Designing an antibody Fv against a seahorse Mth938 domain-containing protein

The target is an Mth938 domain-containing protein from the seahorse Hippocampus comes.

Target sequence: MSSPEIVSLSWGRMAVKGAPSPYKDCKVWPGGSRAWDWRETGTEHRPGVQVADVQEVLDKGVDLLLIGRGMNMALQVPPSTVERVTATGVQVRVLQTEAAVAEYNRLARGGANVGGVFHSTC

Starting Fv, heavy and light chains: VH: QVQLQQSGPELVRPGVSVKISCKGSGYNFTNSYIHWVKQSHAESLEWIGVINVKDGSTNYNQKFKDKATMTVDISSSTAYLELARLTSEDSAIYYCARQVANRAYLRYWGQGTLVTVSS VL: DIVMTQTPKFLLVSAGDKVTITCKASQSVLKSLTWYQQKPGQSPKLLIYYTSRRATGVPDRFTGSGYGTDFTFTISTVQAEDLAVYFCQQRLFYPNTFGGGTKVEIK

Structure prediction before any mutation:
Amino acid sequence: MSSPEIVSLSWGRMAVKGAPSPYKDCKVWPGGSRAWDWRETGTEHRPGVQVADVQEVLDKGVDLLLIGRGMNMALQVPPSTVERVTATGVQVRVLQTEAAVAEYNRLARGGANVGGVFHSTC
Amino acid sequence: QVQLQQSGPELVRPGVSVKISCKGSGYNFTNSYIHWVKQSHAESLEWIGVINVKDGSTNYNQKFKDKATMTVDISSSTAYLELARLTSEDSAIYYCARQVANRAYLRYWGQGTLVTVSS
Amino acid sequence: DIVMTQTPKFLLVSAGDKVTITCKASQSVLKSLTWYQQKPGQSPKLLIYYTSRRATGVPDRFTGSGYGTDFTFTISTVQAEDLAVYFCQQRLFYPNTFGGGTKVEIK
Repeated sequence: MSSPEIVSLSWGRMAVKGAPSPYKDCKVWPGGSRAWDWRETGTEHRPGVQVADVQEVLDKGVDLLLIGRGMNMALQVPPSTVERVTATGVQVRVLQTEAAVAEYNRLARGGANVGGVFHSTC
Repeated sequence: QVQLQQSGPELVRPGVSVKISCKGSGYNFTNSYIHWVKQSHAESLEWIGVINVKDGSTNYNQKFKDKATMTVDISSSTAYLELARLTSEDSAIYYCARQVANRAYLRYWGQGTLVTVSS
Repeated sequence: DIVMTQTPKFLLVSAGDKVTITCKASQSVLKSLTWYQQKPGQSPKLLIYYTSRRATGVPDRFTGSGYGTDFTFTISTVQAEDLAVYFCQQRLFYPNTFGGGTKVEIK
């Protein structure tokens, strides 16, 4: 199973190959994707991304996690969240969402075992 | 305690198939990816592939796609590697190794299964 | 496929010596690099993951470093029980390719 391409990104809209409809925010992993709904974890822009937000992607056995922290980089990613993920042996890259999607797609095309969570608004 | 117990050695003639088992104990079997690795000699490890125990999905090294079939039986906590149409090049030790689903490393390894293909 | 070139292939050392082993990847694997030890007659044992993190129970004399394409594994003061073949493996890309191994022998 391979990591699906993110075929388009605009403010508040992300299309993932194989998904029946676009997302606002999304999670992707080898073989799948779904909406990233912050209500499931109680995440807010501050203090930001929690391990709970990325756990589903980690459970898919990825070796690299991309975090798109927003089009204007408003979503915080605490250093403690990054450390808890990297302690499991998973590489983490935190980028502005357009850059994160570009890097994710490049790695996915290259056959990397990559997943991500992407915030498409602020 | 986590253990992976593999089936015993196989001595077979060319052209037959073998099925190696890897029985897991001491952990939640479905929270696992099982990797298979071939060792032809002391300095040759080759990754065969990985199977997701939860849903049976696989990723194969293309080199082994027509040789190897990975399956799981959740009810017996056992992963299997089937090797088809054996030749002398398939003689090796075959290992299973467990990846905990959210850990990017192989901590637990089976003891290995020696397969010898002789004419 | 990512080719992992591991050097040297063989080391003969005395107890207390420093051992240095390198792996070069044919393209960047970031930090997704693992080191294994395989003692005679045994299965591979995980020593180092994520380039530099020691697995639980692995002594401090074993260290790893690197990034991208160039990786180093070191045994600071080798002991008799460290006689083994050592392997690197990259995990970022499928297939998860191994290096060719380094046999370490103790005089």

Numbering is sequential along each chain, not by an antibody scheme. The target's site spans helical residues such as L58, D59, T88 and L107, strand residues L64 and Q91, and loops carrying M1, D63 and G111 to N113. Nothing here is measured: all structures and binding effects are computed. Each round alters the parent sequence, the best design so far, and its changes carry forward only where stated.

How does light R91I + light Y94K affect the bound state? It is predicted to be greatly destabilised, and no reliable pose emerges. In the parent, light R91 forms a salt bridge with target D63 and light Y94 rests against target N113. Isoleucine cannot pair with a carboxylate, a plausible cause, though neither change is tested alone.

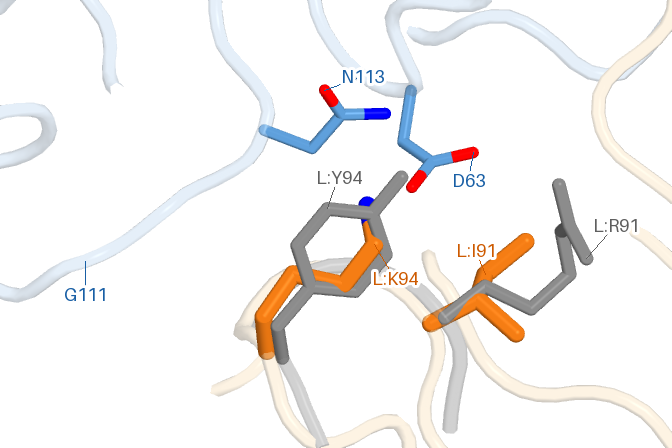
Light R91I + light Y94K near target D63, G111 and N113, with old side chains gray, new ones orange and target residues blue. Here and below, any dashes link polar atoms that lie close in one sampled model; a bond that most other predictions lack is treated as absent in the text.

Does light Y50L + light L92Y sacrifice binding strength? No, predicted strength is about preserved. Light L50 covers the same target residues as the tyrosine, T86 and G89 to Q91, suggesting a ring is unnecessary there. Light Y92 keeps target L64 and reaches L107, but gives up A112 and a backbone hydrogen bond with N113. Gains and losses may cancel.

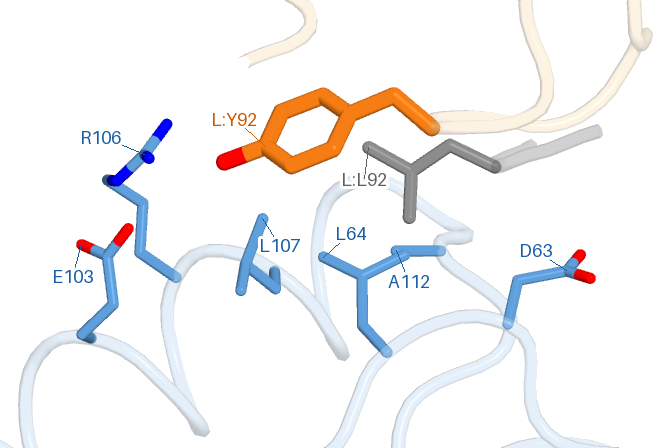
Light L92Y near target L64, L107 and A112.

Will light S32E + light R91S let the binder engage the target more strongly? No, far less strongly in the prediction, which finds no dependable pose. Light S32 only grazes target D63 and Q91. Placing a glutamate there while removing light R91's positive charge probably leaves the acidic D63 facing repulsion instead of a partner.

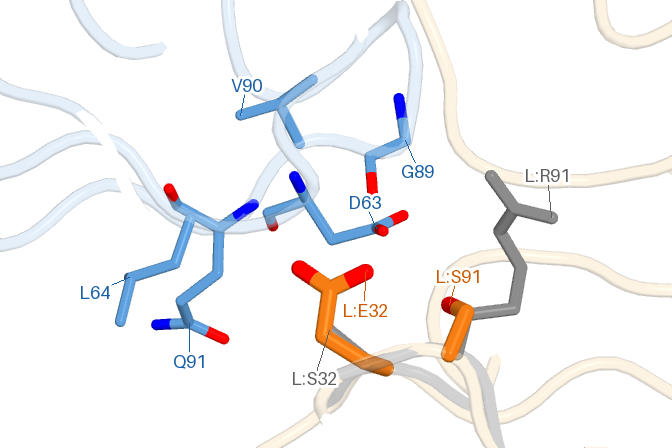
Light S32E + light R91S overlaid on the parent's pose, near target D63 and Q91.

What does heavy R103Y + light Y49V do to binding? It severely impairs predicted binding, leaving the pose uncertain. Heavy R103 lies against target T88, while light Y49, a framework residue, hydrogen-bonds to the backbone of target A87 and touches G89. Valine has neither the reach nor the hydroxyl for that bond, though either change could be responsible.

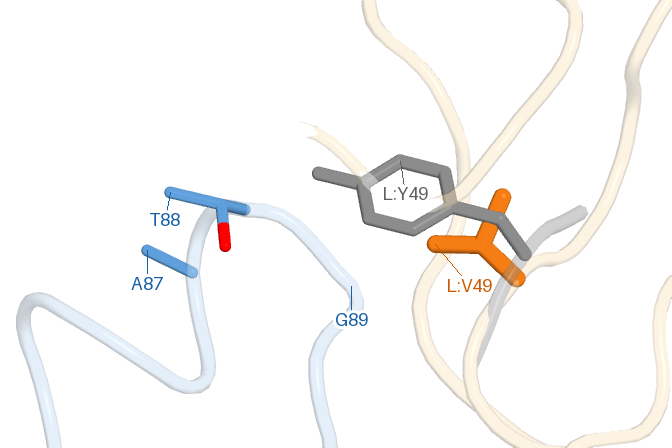
Light Y49V near target A87, T88 and G89.

How would you characterise the impact of heavy R103G + light R53K? The modelled complex is strongly destabilised. Heavy G103 all but loses target T88. Light R53 has a salt bridge with target E83, hydrogen bonds to T86 and contact with A87, whereas lysine merely brushes T86. New hydrogen bonds to the target backbone at G61 and G111 evidently do not compensate.

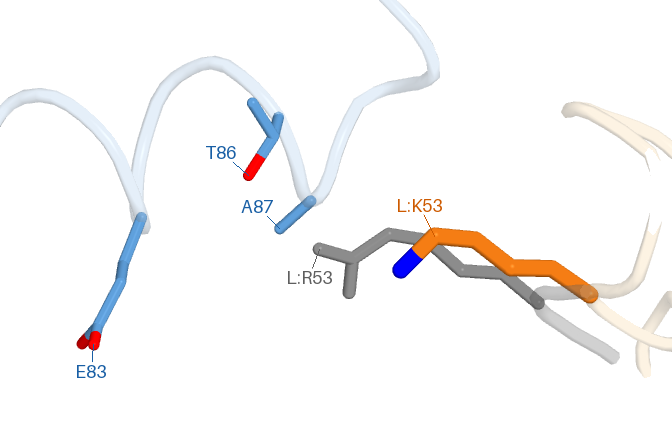
Light R53K near target E83, T86 and A87.

Does heavy A101H + light L92V cost binding strength? Yes, predicted strength falls. Heavy H101 hydrogen-bonds to target D59 but loses the alanine's backbone bond with G61. Light V92 keeps its backbone bond with target N113, yet appears too short to cover L64 and A112. Either loss could matter.

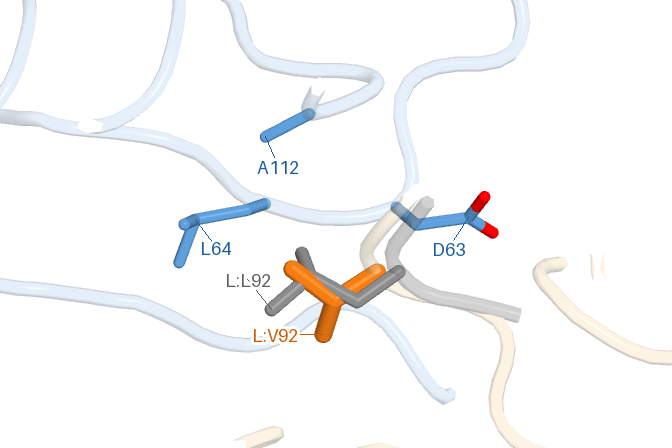
Light L92V near target D63, L64 and A112.

Will heavy N102Q + heavy A104G tighten the binder's hold? No, the expected hold is much weaker, with no trustworthy pose. Heavy N102 hydrogen-bonds to target D59 and touches L58. Heavy A104 makes a backbone bond with target T88 and sits against G89 and V90. A longer amide and a flexible glycine may together unsettle this CDR-H3 loop.

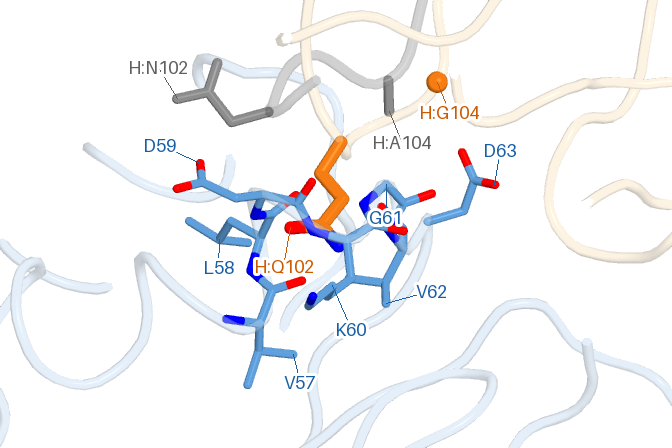
Heavy N102Q + heavy A104G overlaid on the parent's pose, near target L58, D59 and D63.

What happens to binding with heavy T58H + light Y49E? Predicted binding is badly impaired, and no pose is convincing. Heavy T58 scarcely meets target M1, so suspicion falls on again losing light Y49's hydrogen bond to the backbone of target A87, although the changes are not separated.

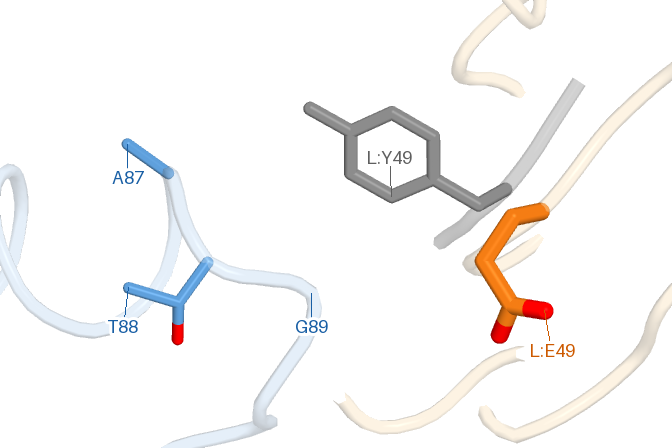
Light Y49E near target A87, T88 and G89.

What is the impact of heavy A104S + light S32L on the bound state? It is predicted to be stabilised. Heavy S104 retains the alanine's contacts and adds a hydrogen bond to target D63. Light L32 packs against target D63 and Q91, which the serine hardly reaches. Both seem to fill space around D63, and both enter the parent sequence.

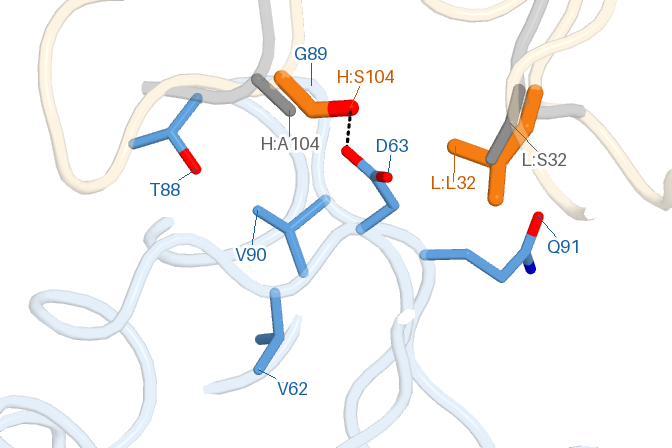
Heavy A104S + light S32L near target D63, G89, V90 and Q91.

Does heavy N102V + light R53L sacrifice strength? Yes, a great deal by prediction, and the pose becomes unreliable. These nonpolar side chains cannot reproduce heavy N102's hydrogen bond to target D59 or light R53's polar links to target E83 and T86. This round cannot apportion the damage.

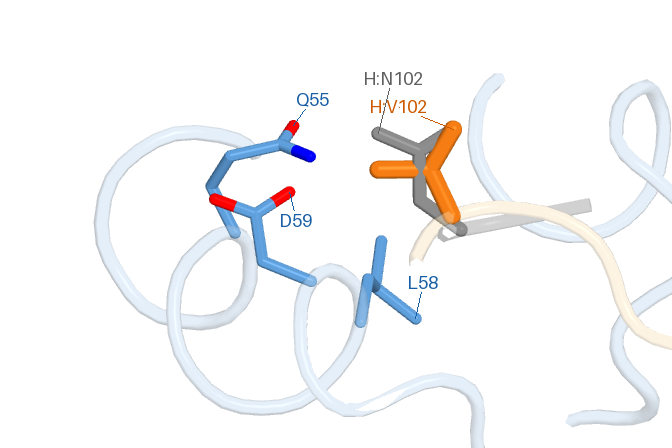
Heavy N102V near target Q55, L58 and D59.

Will heavy N102Y + light F93K engage the target more strongly? No, less strongly in the model. Heavy Y102 keeps target L58 and makes a backbone hydrogen bond to T88, but loses its bond to D59. Light K93 trades the ring's packing on target L107, G110 and A112 for a hydrogen bond to G110's backbone and contact with G111, probably a poor exchange on a largely nonpolar patch.

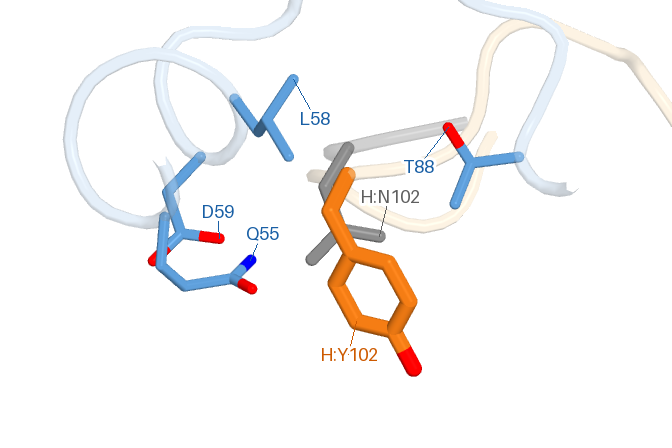
Heavy N102Y near target L58, D59 and T88.

What does heavy S57M + heavy N59I do to binding? It impairs computed binding. Both new side chains touch target M1, but heavy N59's hydrogen bond to that residue's backbone disappears. Extra hydrophobic bulk seems to offer little at this chain end.

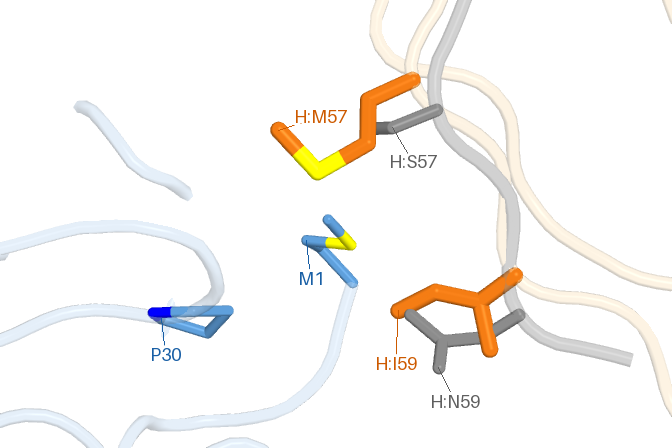
Heavy S57M + heavy N59I near target M1 and P30.

How does the bound state respond to heavy Y33F + light R53P? Its predicted stability is essentially unaltered. Heavy F33 still lies on target K60 and G61, without the hydrogen bond to K60's backbone. Light P53 makes no lasting target contact. The contacts do not explain this tolerance, but it suggests that losing light R53 need not account for the earlier setbacks.

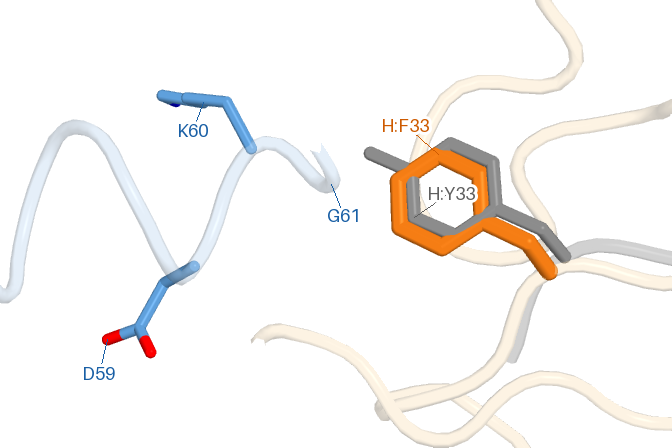
Heavy Y33F near target D59, K60 and G61.

Does heavy R103K + light F93W give up binding strength? No, modelled strength stays about level. Heavy K103 rests on target T88 as arginine does, and light W93 covers target L107, G110 and A112 as phenylalanine does. A long basic side chain and an aromatic ring, respectively, appear sufficient.

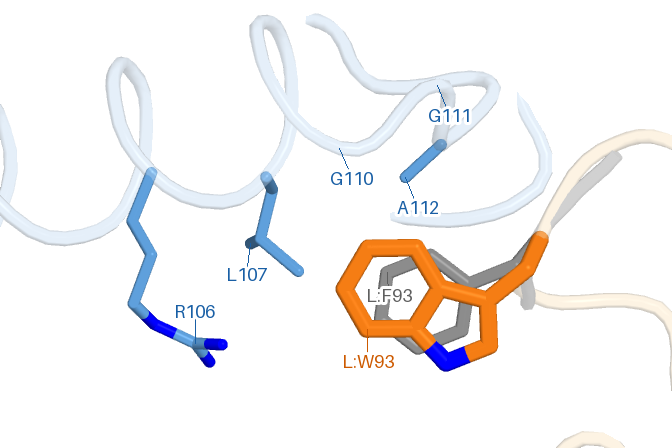
Light F93W near target L107, G110 and A112.

Will light K31Y + light L92I make the binder engage more strongly? Yes, according to the prediction. Light Y31 keeps the backbone hydrogen bond to target Q91 and adds packing against it. Light I92 stays on target L64, which light L32 now also reaches, while light Y94 slips off target N113. Fuller coverage of these strand residues may explain the gain. Both changes join the parent sequence.

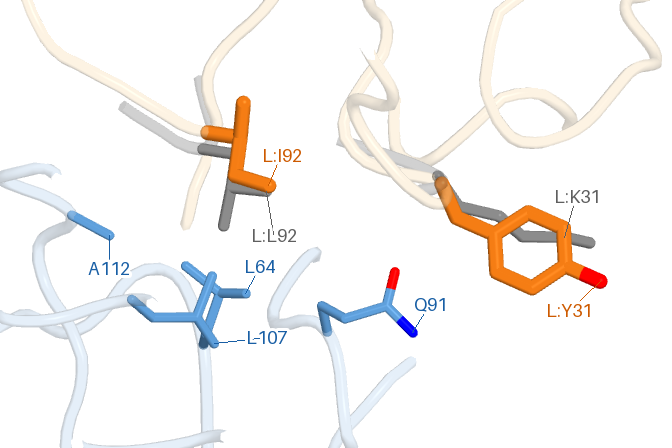
Light K31Y + light L92I near target L64, Q91 and L107.

What does light F93Y + light Y94R do to binding? It enhances predicted binding. Light Y93 keeps the ring's packing and adds contact with target G111 and a hydrogen bond to R106. Where light Y94 only skims the surface, arginine forms a salt bridge with target D63, makes a backbone bond with G111 and lies against N113. Light I92 also reaches target L107. Either change may contribute, and both carry forward.

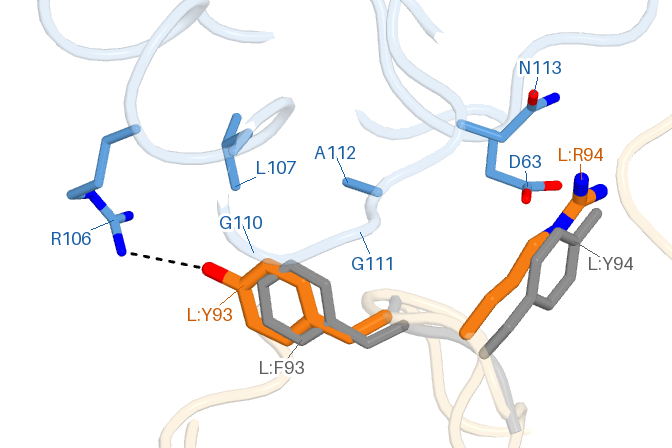
Light F93Y + light Y94R near target D63, R106, G111 and N113.

How would you characterise the effect of heavy A101K + light I92Y? The bound state is predicted to be sharply destabilised, without a credible pose. Heavy A101 has only a glancing contact with target D59, and light I92 sits against target L64 and L107. Tyrosine at light 92 is tolerated in round two, so the lysine, or crowding in the since-altered light loops, may be responsible.

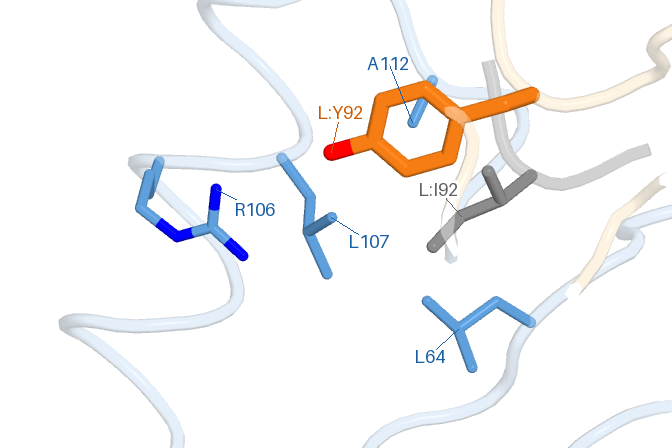
Light I92Y near target L64, R106 and L107.

The best design comes from round sixteen and combines heavy A104S with light K31Y + S32L + L92I + F93Y + Y94R. It has a confidently modelled interface and is predicted to bind far better than the start.

Final sequence: VH: QVQLQQSGPELVRPGVSVKISCKGSGYNFTNSYIHWVKQSHAESLEWIGVINVKDGSTNYNQKFKDKATMTVDISSSTAYLELARLTSEDSAIYYCARQVANRSYLRYWGQGTLVTVSS VL: DIVMTQTPKFLLVSAGDKVTITCKASQSVLYLLTWYQQKPGQSPKLLIYYTSRRATGVPDRFTGSGYGTDFTFTISTVQAEDLAVYFCQQRIYRPNTFGGGTKVEIK

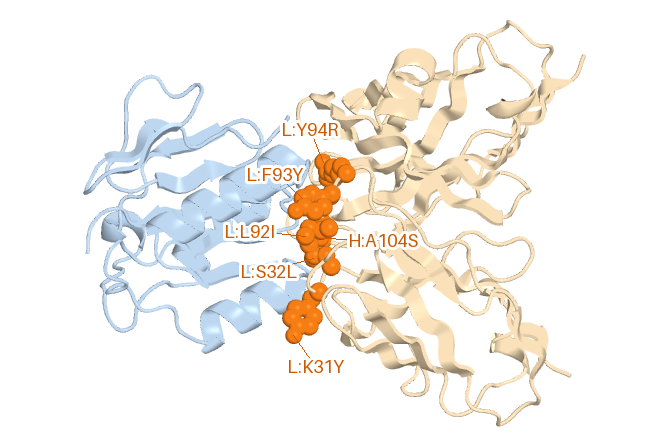
The final complex, with the target pale blue, the binder pale orange and side chains that differ from the start as orange spheres.

What does this target want from a binder? The predictions favor surrounding target D63 with arginines at light 91 and 94 and a serine at heavy 104. They favor nonpolar cover on target L64 from light L32 and I92, light Y31 against target Q91, and an aromatic ring at light 93 over target L107 to A112, with tyrosine also reaching R106. They support keeping heavy N102 on target D59, a long basic residue at heavy 103 on target T88, and light Y49 at target A87. Light 50, light 53 and heavy 33 look more tolerant.

The predictions disfavor removing light R91, placing an acid near target D63, enlarging heavy A101 and adding hydrophobic bulk at target M1. Because every change is tested in a pair, each of these preferences remains an inference.